Engineer: The target is UPF0102 protein SE15_06040 from Anaerolineae: MKNYNHSLGSWGERLAAAYLAERGFEILERNFYTPYGELDLVIRRANEMVFVEVKTRSSEMFGWPELALTPKKRAHLLNAALYYLEQHPEFEGDWRIDVIAIRRVIGKKSPELLWIENVLA

The starting binder is an antibody Fv, numbered sequentially along each chain: VH: QVQLVESGGGVVQPGRSLRLSCAASGFTFSNYDMHWVRQAPGKGLEWVAIIWYDGNKKYYADSVKGRFTISRDNSKNTLHLQMNSLRAEDTAIYYCARNLESRGPDDYIGLIAVWGQGTTVTVSS VL: QSVLTQPPSVSEAPRQRVTISCSGSSSNIGDYEINWYQQFPGKAPKLLIYYDDFRPSGVSDRFSGSKSGTSASLAISGLQSEDEAYYYCAADDSIRKSYVFGGGTKLTVL

Backbone model:
């Protein structure tokens, strides 16, 4: 096996993937490069494709990672998603962009996860 | 409904061979790494083998290396375990199992989440 | 001996809290997330806790997990007779290139 990546970001992406998979989504891509930026997760359930941005924070203080996407980040995610869809013309279902925010408060029992659907709407 | 249905168990003599099968349904079989896990009578769970979603990598427990071969046929949605040179200590219920995530991280055997009901193998004279 | 060490049995009275320990090494619990399985007699195992402390849909919040260093615990609060089962911890192991289980713990509700 290759070395296990222990970075906070990689931990958050693995947790988000497991959380979504338990809820019936198949993971199609992880860390997918496009000319417009990286898609953290591309997932699918039936005729629904979702592009997931994962944000992770660990601190001794309460607080979520920044949940709002800047206009620039929104444009990059949209263009990255459209790029992916263009590469997969066989897919004709609905699609959206979601954010999963994960925080690990040092001294707390377990991490917390917030799933915000359809953030470009 | 995700389903895993094992078959091919039975009673065999030591030194003989047996081939187990697992029929998968309710998910895209070719996207998931698959496992065999066994449980001897009155004992705990023992992981046996994994095969990657595309069949390109396989790992085995030391107790079965060189005797067992895991394989898959993605066109038929089936997983197999060829068991050669069977020993009394191979007596167990054999479970087909699937990872939680499709195409898991490349440095991770995986989180086993879905189990079949098992097929019993008894090795005795 | 199993790769991960669990007590063979634990018991406690109804409505009380019990913990089941799981001890491993840097090559498994130290580096990887730990999962827990519940198994009733004659049944296949069921995923109970994943990724250290996350619960699948349908699993009661009376079940919780924790991990520190190379050790982990499953806690069950408000014990009920239907909690009597075997409980297994499990994780990936980089040295063995395998998935590894604890020996299992039989929970008895007195």
């Amino acid at each position: 096996m290759k070395n296990y990546n222990h970075s906070l970001g990689s931990w958050g992406e693995r947790l988000a993937a497991a959380y979504l998979a338990e809820r019936g989504f198949e993971i199609l891509e992880r860390n997918f490069y496009t000319p417009y930026g990286e898609l953290d997760l591309v997932i699918r359930r039936a005729n629904e494709m979702v592009f997931v941005e994962v944000k992770t924070r660990s601190s001794e203080m309460f607080g979520w990672p920044e949940l709002a996407l800047t206009p620039k980040k929104r444009a990059h995610l949209l263009n990255a998603a459209l790029y992916y869809l263009e590469q997969h013309p066989e897919f004709e279902g609905d699609w959206r962009i979601d954010v999963i925010a994960i925080r690990r408060v040092i001294g707390k029992k377990s991490p917390e996860l917030l799933w915000i659907e359809n953030v470009l709407a | 409904q995700v389903q895993l249905v094992e078959s091919g168990g039975g009673v065999v003599q030591p030194g003989r061979s047996l081939r187990l099968s697992c029929a998968a349904s309710g998910f895209t079989f070719s996207n998931y790494d698959m496992h065999w896990v066994r449980q001897a009578p009155g004992k705990g769970l023992e992981w046996v083998a994994i095969i990657w979603y595309d069949g390109n990598k396989k790992y085995y427990a030391d107790s079965v290396k060189g005797r067992f071969t895991i394989s898959r046929d993605n066109s038929k949605n089936t997983l197999h375990l060829q068991m050669n040179s069977l020993r009394a200590e191979d007596t167990a219920i054999y479970y087909c199992a699937r990872n939680l995530e499709s195409r898991g991280p490349d440095d991770y055997i995986g989180l086993i989440a879905v189990w079949g009901q098992g097929t019993t193998v008894t090795v005795s004279s | 001996q199993s790769v991960l060490t669990q007590p063979p049995s634990v018991s406690e009275a109804p409505r009380q809290r019990v913990t089941i320990s799981c001890s491993g090494s840097s090559s498994n619990i130290g580096d990887y997330e730990i999962n827990w399985y519940q198994q009733f007699p004659g049944k296949a195992p069921k995923l109970l806790i994943y990724y250290d402390d996350f619960r699948p849909s349908g699993v009661s919040d009376r079940f919780s997990g924790s991990k520190s260093g190379t050790s982990a615990s499953l806690a069950i609060s408000g014990l009920q007779s239907e909690d009597e089962a075997y409980y297994y911890c499990a994780a990936d192991d980089s040295i063995r290139k395998s998935y590894v289980f604890g020996g299992g713990t039989k929970l008895t509700v007195l």

How does it sit?

Analyst: All structures and binding effects here are computed predictions, not measurements. Binder residues carry VH or VL; unlabelled ones are the target's. CDR-H3, CDR-L2 and framework residue VL Y50 cover the target helix around R14 to E22. CDR-H3 also joins CDR-L1 against the N-terminal loop, around Y4. On the target's strand, CDR-H1 hydrogen-bonds to E26 and VH E101 forms a salt bridge with R30. This design is the first incumbent, the best so far against which a variant is judged.

Engineer: What about VL D31->P with VL Y50->V?

Analyst: The aspartate rests against H6, and the tyrosine against A18 and E22. This variant underperforms in silico and is dropped. Proline makes a backbone hydrogen bond to H6, while valine has no lasting contact. It is probably too short to reach the helix, though either edit could be responsible.

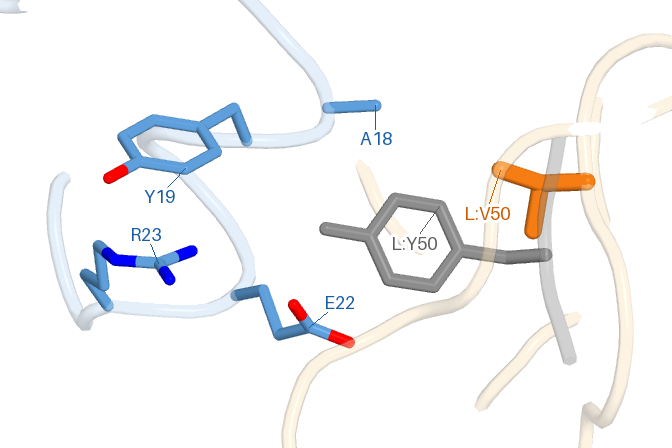
VL Y50->V near A18, Y19 and E22, with the old side chain gray, the new one orange and target residues blue. Here and below, any dashes link polar atoms that lie close in one sampled model; the description keeps to bonds found in a majority of the models.

Engineer: And VL Y32->R with VL S94->Q?

Analyst: The tyrosine lies against Y4, and the serine only grazes M1. Together the edits are expected to help, and both enter the incumbent. Arginine still leans on Y4, and glutamine finds no consistent partner, so the contacts do not explain the gain.

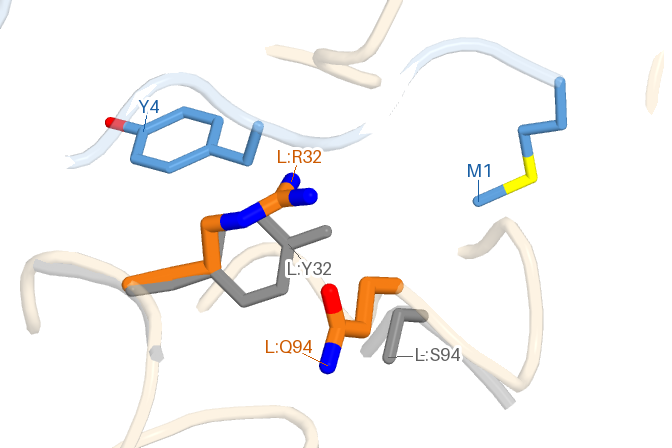
VL Y32->R and VL S94->Q beside target M1 and Y4.

Engineer: How does VH Y108->H with VL Y50->D fare?

Analyst: VH Y108 touches Y4, while VL Y50 covers A18, Y19 and E22. The variant is expected to be a much weaker binder, so the incumbent stays. No reliable pose emerges. Replacing a ring with a negative charge near E22 is a plausible cause, but that edit is not isolated.

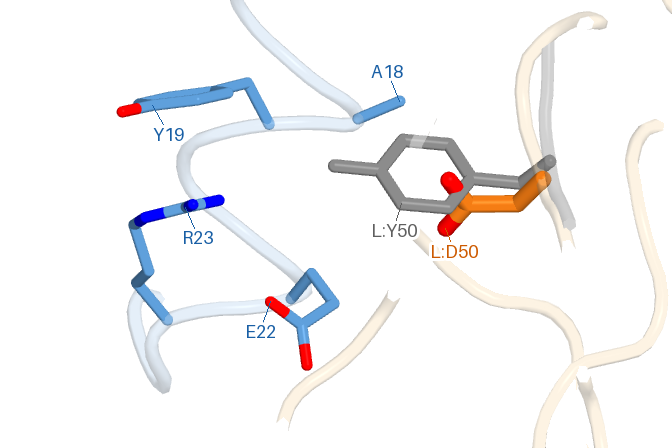
VL Y50->D, overlaid on the earlier design's pose, near target A18, Y19 and E22.

Engineer: What happens with VH Y32->R, VH D107->F and VL K97->M?

Analyst: VH Y32 touches E26. VH D107 lies along K2, N3 and Y4, hydrogen-bonding to the Y4 backbone, and VL K97 has no regular contact. The combination underperforms badly in silico and is discarded. It cannot be placed on the target with confidence. Phenylalanine's side chain cannot make the aspartate's hydrogen bond, which may contribute.

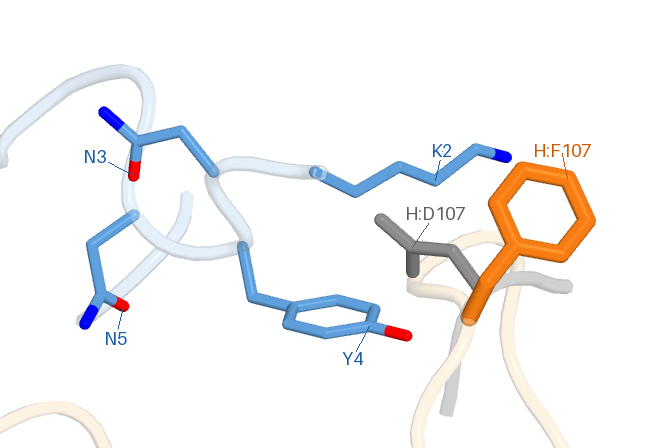
VH D107->F beside target K2, N3, Y4 and N5.

Engineer: What does the reversal VL R32->Y do alone?

Analyst: The arginine sits against Y4. Reverting it is expected to hurt, so it stays. Tyrosine also meets Y4, but the hydrogen bonds from VH D107 to the Y4 backbone and from VL D31 to H6 disappear. In this background, arginine may help its neighbours engage the loop.

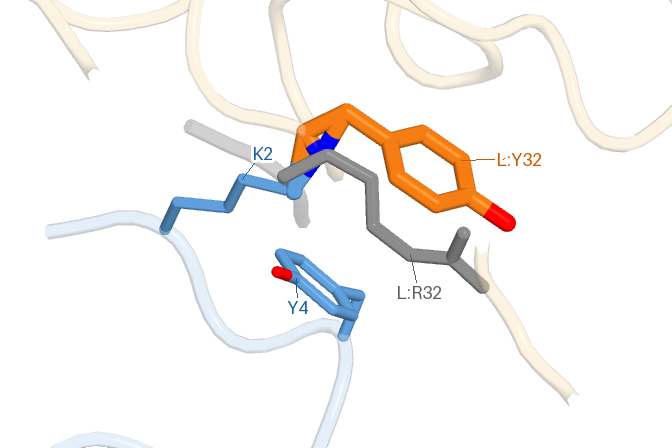
VL R32->Y near target K2 and Y4.

Engineer: And VH E101->D with VH P105->R?

Analyst: The glutamate runs past A17, A18 and A21 to pair with R30, and the proline rests on R14. This is expected to be a weaker binder, and neither edit is kept. Aspartate retains the salt bridge but loses the alanine contacts, presumably because it is one carbon shorter. The new arginine lies against R30, and VH D107 loses its bond to the Y4 backbone. Either edit could carry the cost.

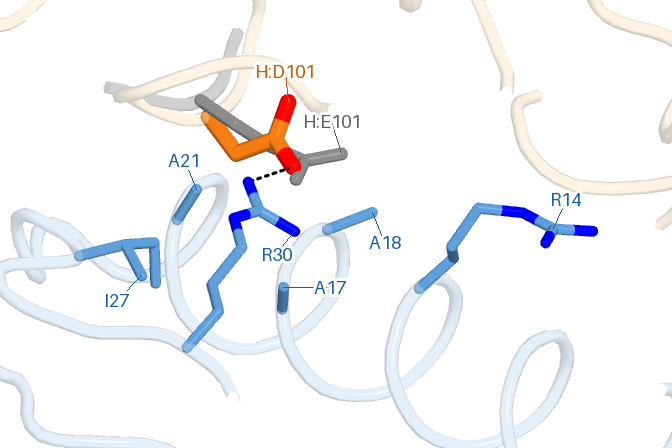
VH E101->D among target A17, A18, A21 and R30.

Engineer: What about VL E33->H?

Analyst: The glutamate hydrogen-bonds to Y4. This single edit is expected to hurt greatly, leaving the incumbent in place. Histidine merely brushes W11, and VH D107 loses its contacts with K2 and Y4. The glutamate probably holds Y4 where CDR-H3 can also grip the loop.

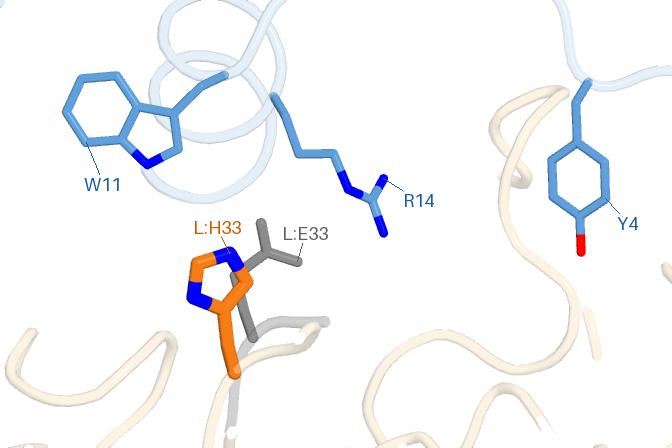
VL E33->H with target Y4, W11 and R14.

Engineer: How about VH N31->Y, VH L100->F and VL R32->Q?

Analyst: The asparagine hydrogen-bonds to E26, the leucine fits against A18, A21 and E22, and the arginine touches Y4. In silico the variant underperforms by a wide margin and is set aside. There is no trustworthy pose to inspect. Phenylalanine may be too bulky for the close fit against the alanines, but the other edits could matter as much.

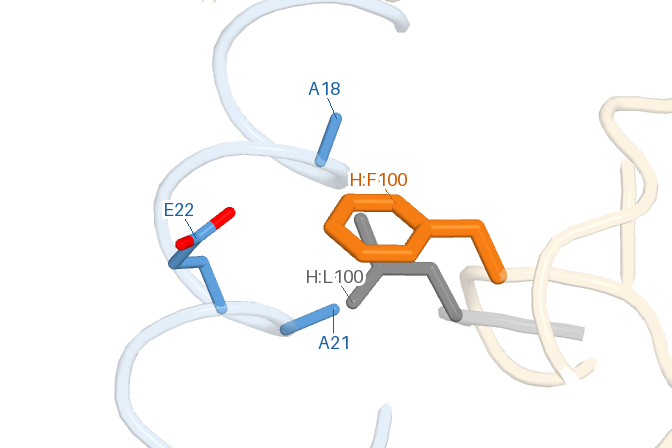
VH L100->F facing target A18, A21 and E22.

Engineer: And VL D53->S?

Analyst: The aspartate touches S110 and hydrogen-bonds to it. The serine variant outperforms in silico and becomes the incumbent. Serine only skims S110 and P111, so added contact is not the explanation. A small neutral group may be easier to accommodate here than a carboxylate, which is costly to strip of water.

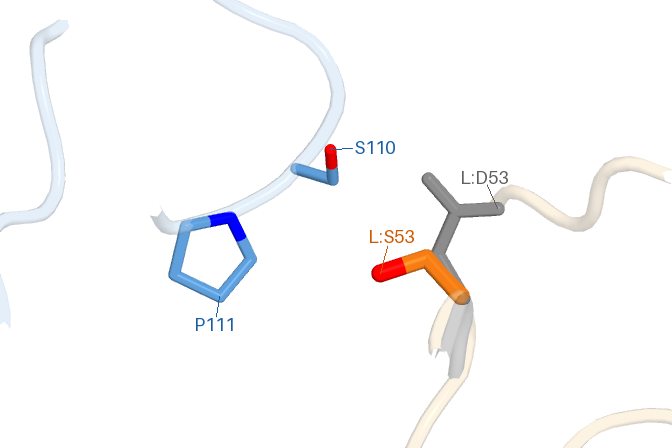
VL D53->S beside target S110 and P111.

Engineer: What comes of VH T28->N, VH Y108->F and VL F54->Y?

Analyst: VH T28 bonds to E26 through backbone and side chain, VH Y108 touches Y4, and VL F54 nestles against L15, Y19 and P111. The set is expected to hurt and is not carried forward. VL Y54 keeps those contacts and adds a hydrogen bond to the P111 backbone. However, VH N28 hardly reaches E26, VH F108 loses steady contact, and VH D107 loses its Y4 backbone bond. Those losses may outweigh the addition.

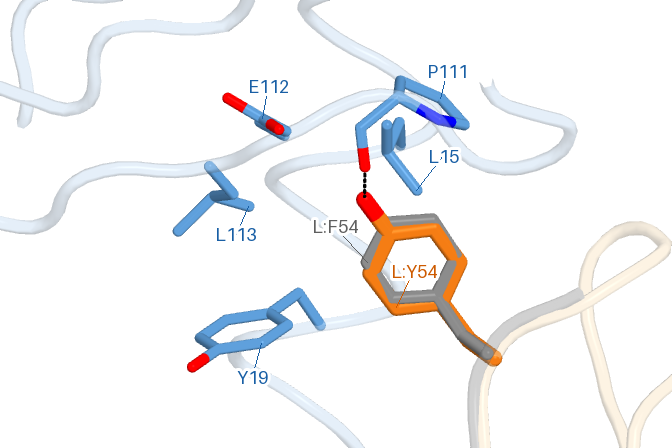
VL F54->Y among target L15, Y19 and P111.

Engineer: And VH D106->R with VH Y108->H?

Analyst: The aspartate pairs backbone to backbone with K2, and the tyrosine lies against Y4. Predicted binding is about level, so the incumbent stands. Arginine makes no stable contact, while histidine shifts to R14. Elsewhere VH N31 gains a bond to E26 and VH S102 loses one to R30, so the changes may cancel.

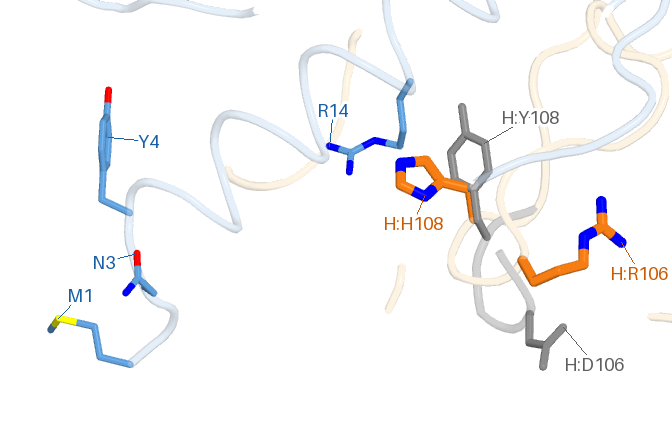
VH Y108->H and VH D106->R near target M1, N3, Y4 and R14.

Engineer: What about VH Y108->H with VL R32->Y and VL S57->T?

Analyst: The old tyrosine and arginine both touch Y4, and the serine bonds to E22 through backbone and side chain. This variant is expected to be a stronger binder and takes over as the incumbent. Threonine preserves the E22 bonds, VH H108 spans Y4 and R14, and VL Y32 reaches M1 as well as Y4. VH Y59 gains a bond to the M1 backbone, although VH T28 and VH Y32 let go of E26. A broader hold on the N-terminal loop may explain the gain. Since VL R32->Y underperforms alone in the earlier background, context seems to matter.

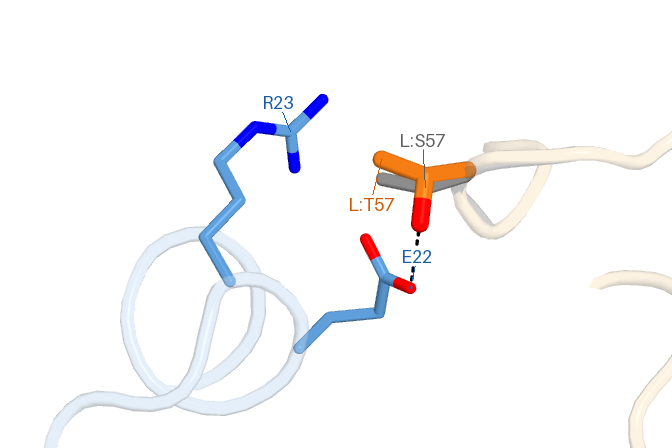
VL S57->T beside target E22 and R23.

Engineer: How do VL Y32->M, VL P56->K and VL T57->E fare?

Analyst: The tyrosine covers M1 and Y4, the proline touches E22, and the threonine hydrogen-bonds to E22. The variant underperforms in silico, and the incumbent holds. Methionine keeps only Y4. Lysine forms a salt bridge with E22, but the new glutamate, while retaining the backbone bond, puts a like charge beside it. That repulsion and the lost M1 contact may outweigh the bridge.

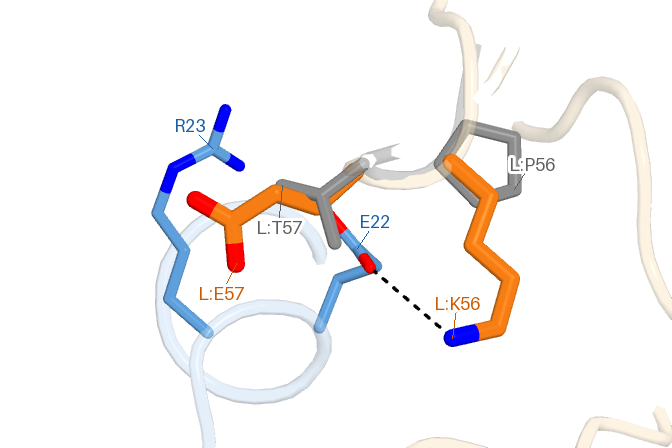
VL T57->E and VL P56->K near target E22 and R23.

Engineer: And VH D106->R with VL Q94->P?

Analyst: In this incumbent the aspartate holds K2 by a backbone bond and a salt bridge, and the glutamine hydrogen-bonds to N3. The prediction is essentially unchanged, and neither edit is adopted. Both new residues lack steady contacts, but R14 gains a salt bridge with VL E33 and a hydrogen bond with VL Y51, which may compensate.

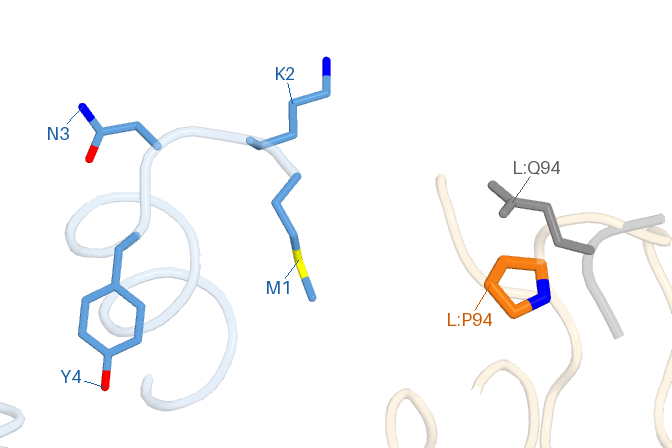
VL Q94->P near target M1, K2, N3 and Y4.

Engineer: What does VL Y51->N do?

Analyst: The tyrosine spreads across R14, L15 and A18. The edit is expected to hurt and is dropped. Asparagine touches only L15, and CDR-H3 loses contacts with R14 and K2, although VL E33 gains a salt bridge with R14. The small amide probably cannot replace the ring's broad surface.

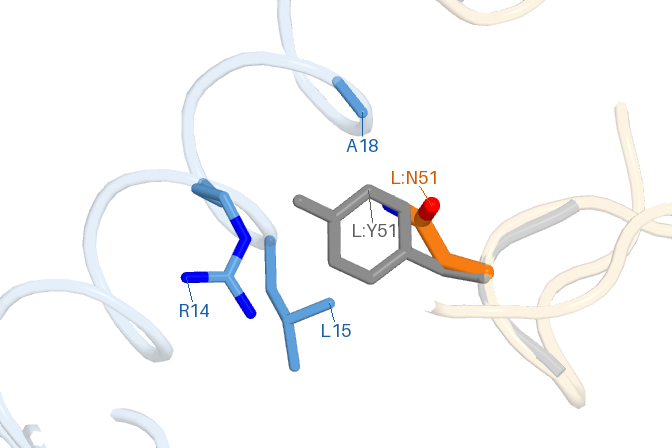
VL Y51->N against target R14, L15 and A18.

Engineer: Which design comes out best overall?

Analyst: The one carrying VH Y108->H, VL D53->S, VL S57->T and VL S94->Q, with VL Y32 restored. It is expected to be a much stronger binder than the start, and its interface is confidently predicted.

Its sequence is: VH: QVQLVESGGGVVQPGRSLRLSCAASGFTFSNYDMHWVRQAPGKGLEWVAIIWYDGNKKYYADSVKGRFTISRDNSKNTLHLQMNSLRAEDTAIYYCARNLESRGPDDHIGLIAVWGQGTTVTVSS VL: QSVLTQPPSVSEAPRQRVTISCSGSSSNIGDYEINWYQQFPGKAPKLLIYYDSFRPTGVSDRFSGSKSGTSASLAISGLQSEDEAYYYCAADDQIRKSYVFGGGTKLTVL

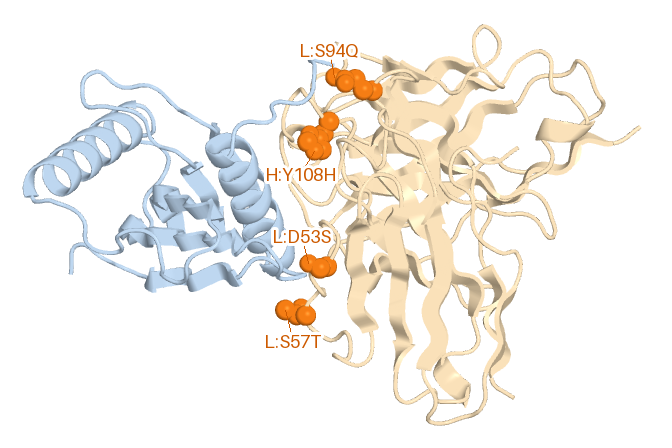
The final complex, with the target pale blue, the binder pale orange and side chains that differ from the start as orange spheres.

Engineer: So what does this target want from a binder?

Analyst: The predictions favor holding the helix and the N-terminal loop together. Single edits give the clearest evidence: glutamate at VL 33 to hydrogen-bond to Y4, tyrosine at VL 51 across the helix, and neutral serine over aspartate at VL 53.

Combined edits suggest, less firmly, keeping rings at VL 50 and VL 54, leucine at VH 100 against the alanines, glutamate at VH 101 reaching R30, and aspartate at VH 107 along the loop. A hydroxyl side chain at VL 57 suits E22, while the choices at VL 32 and VH 108 seem to depend on their surroundings. The predictions argue against shrinking the tyrosines on the helix, placing acids beside E22, or gaining a polar bond at the expense of the grip around Y4.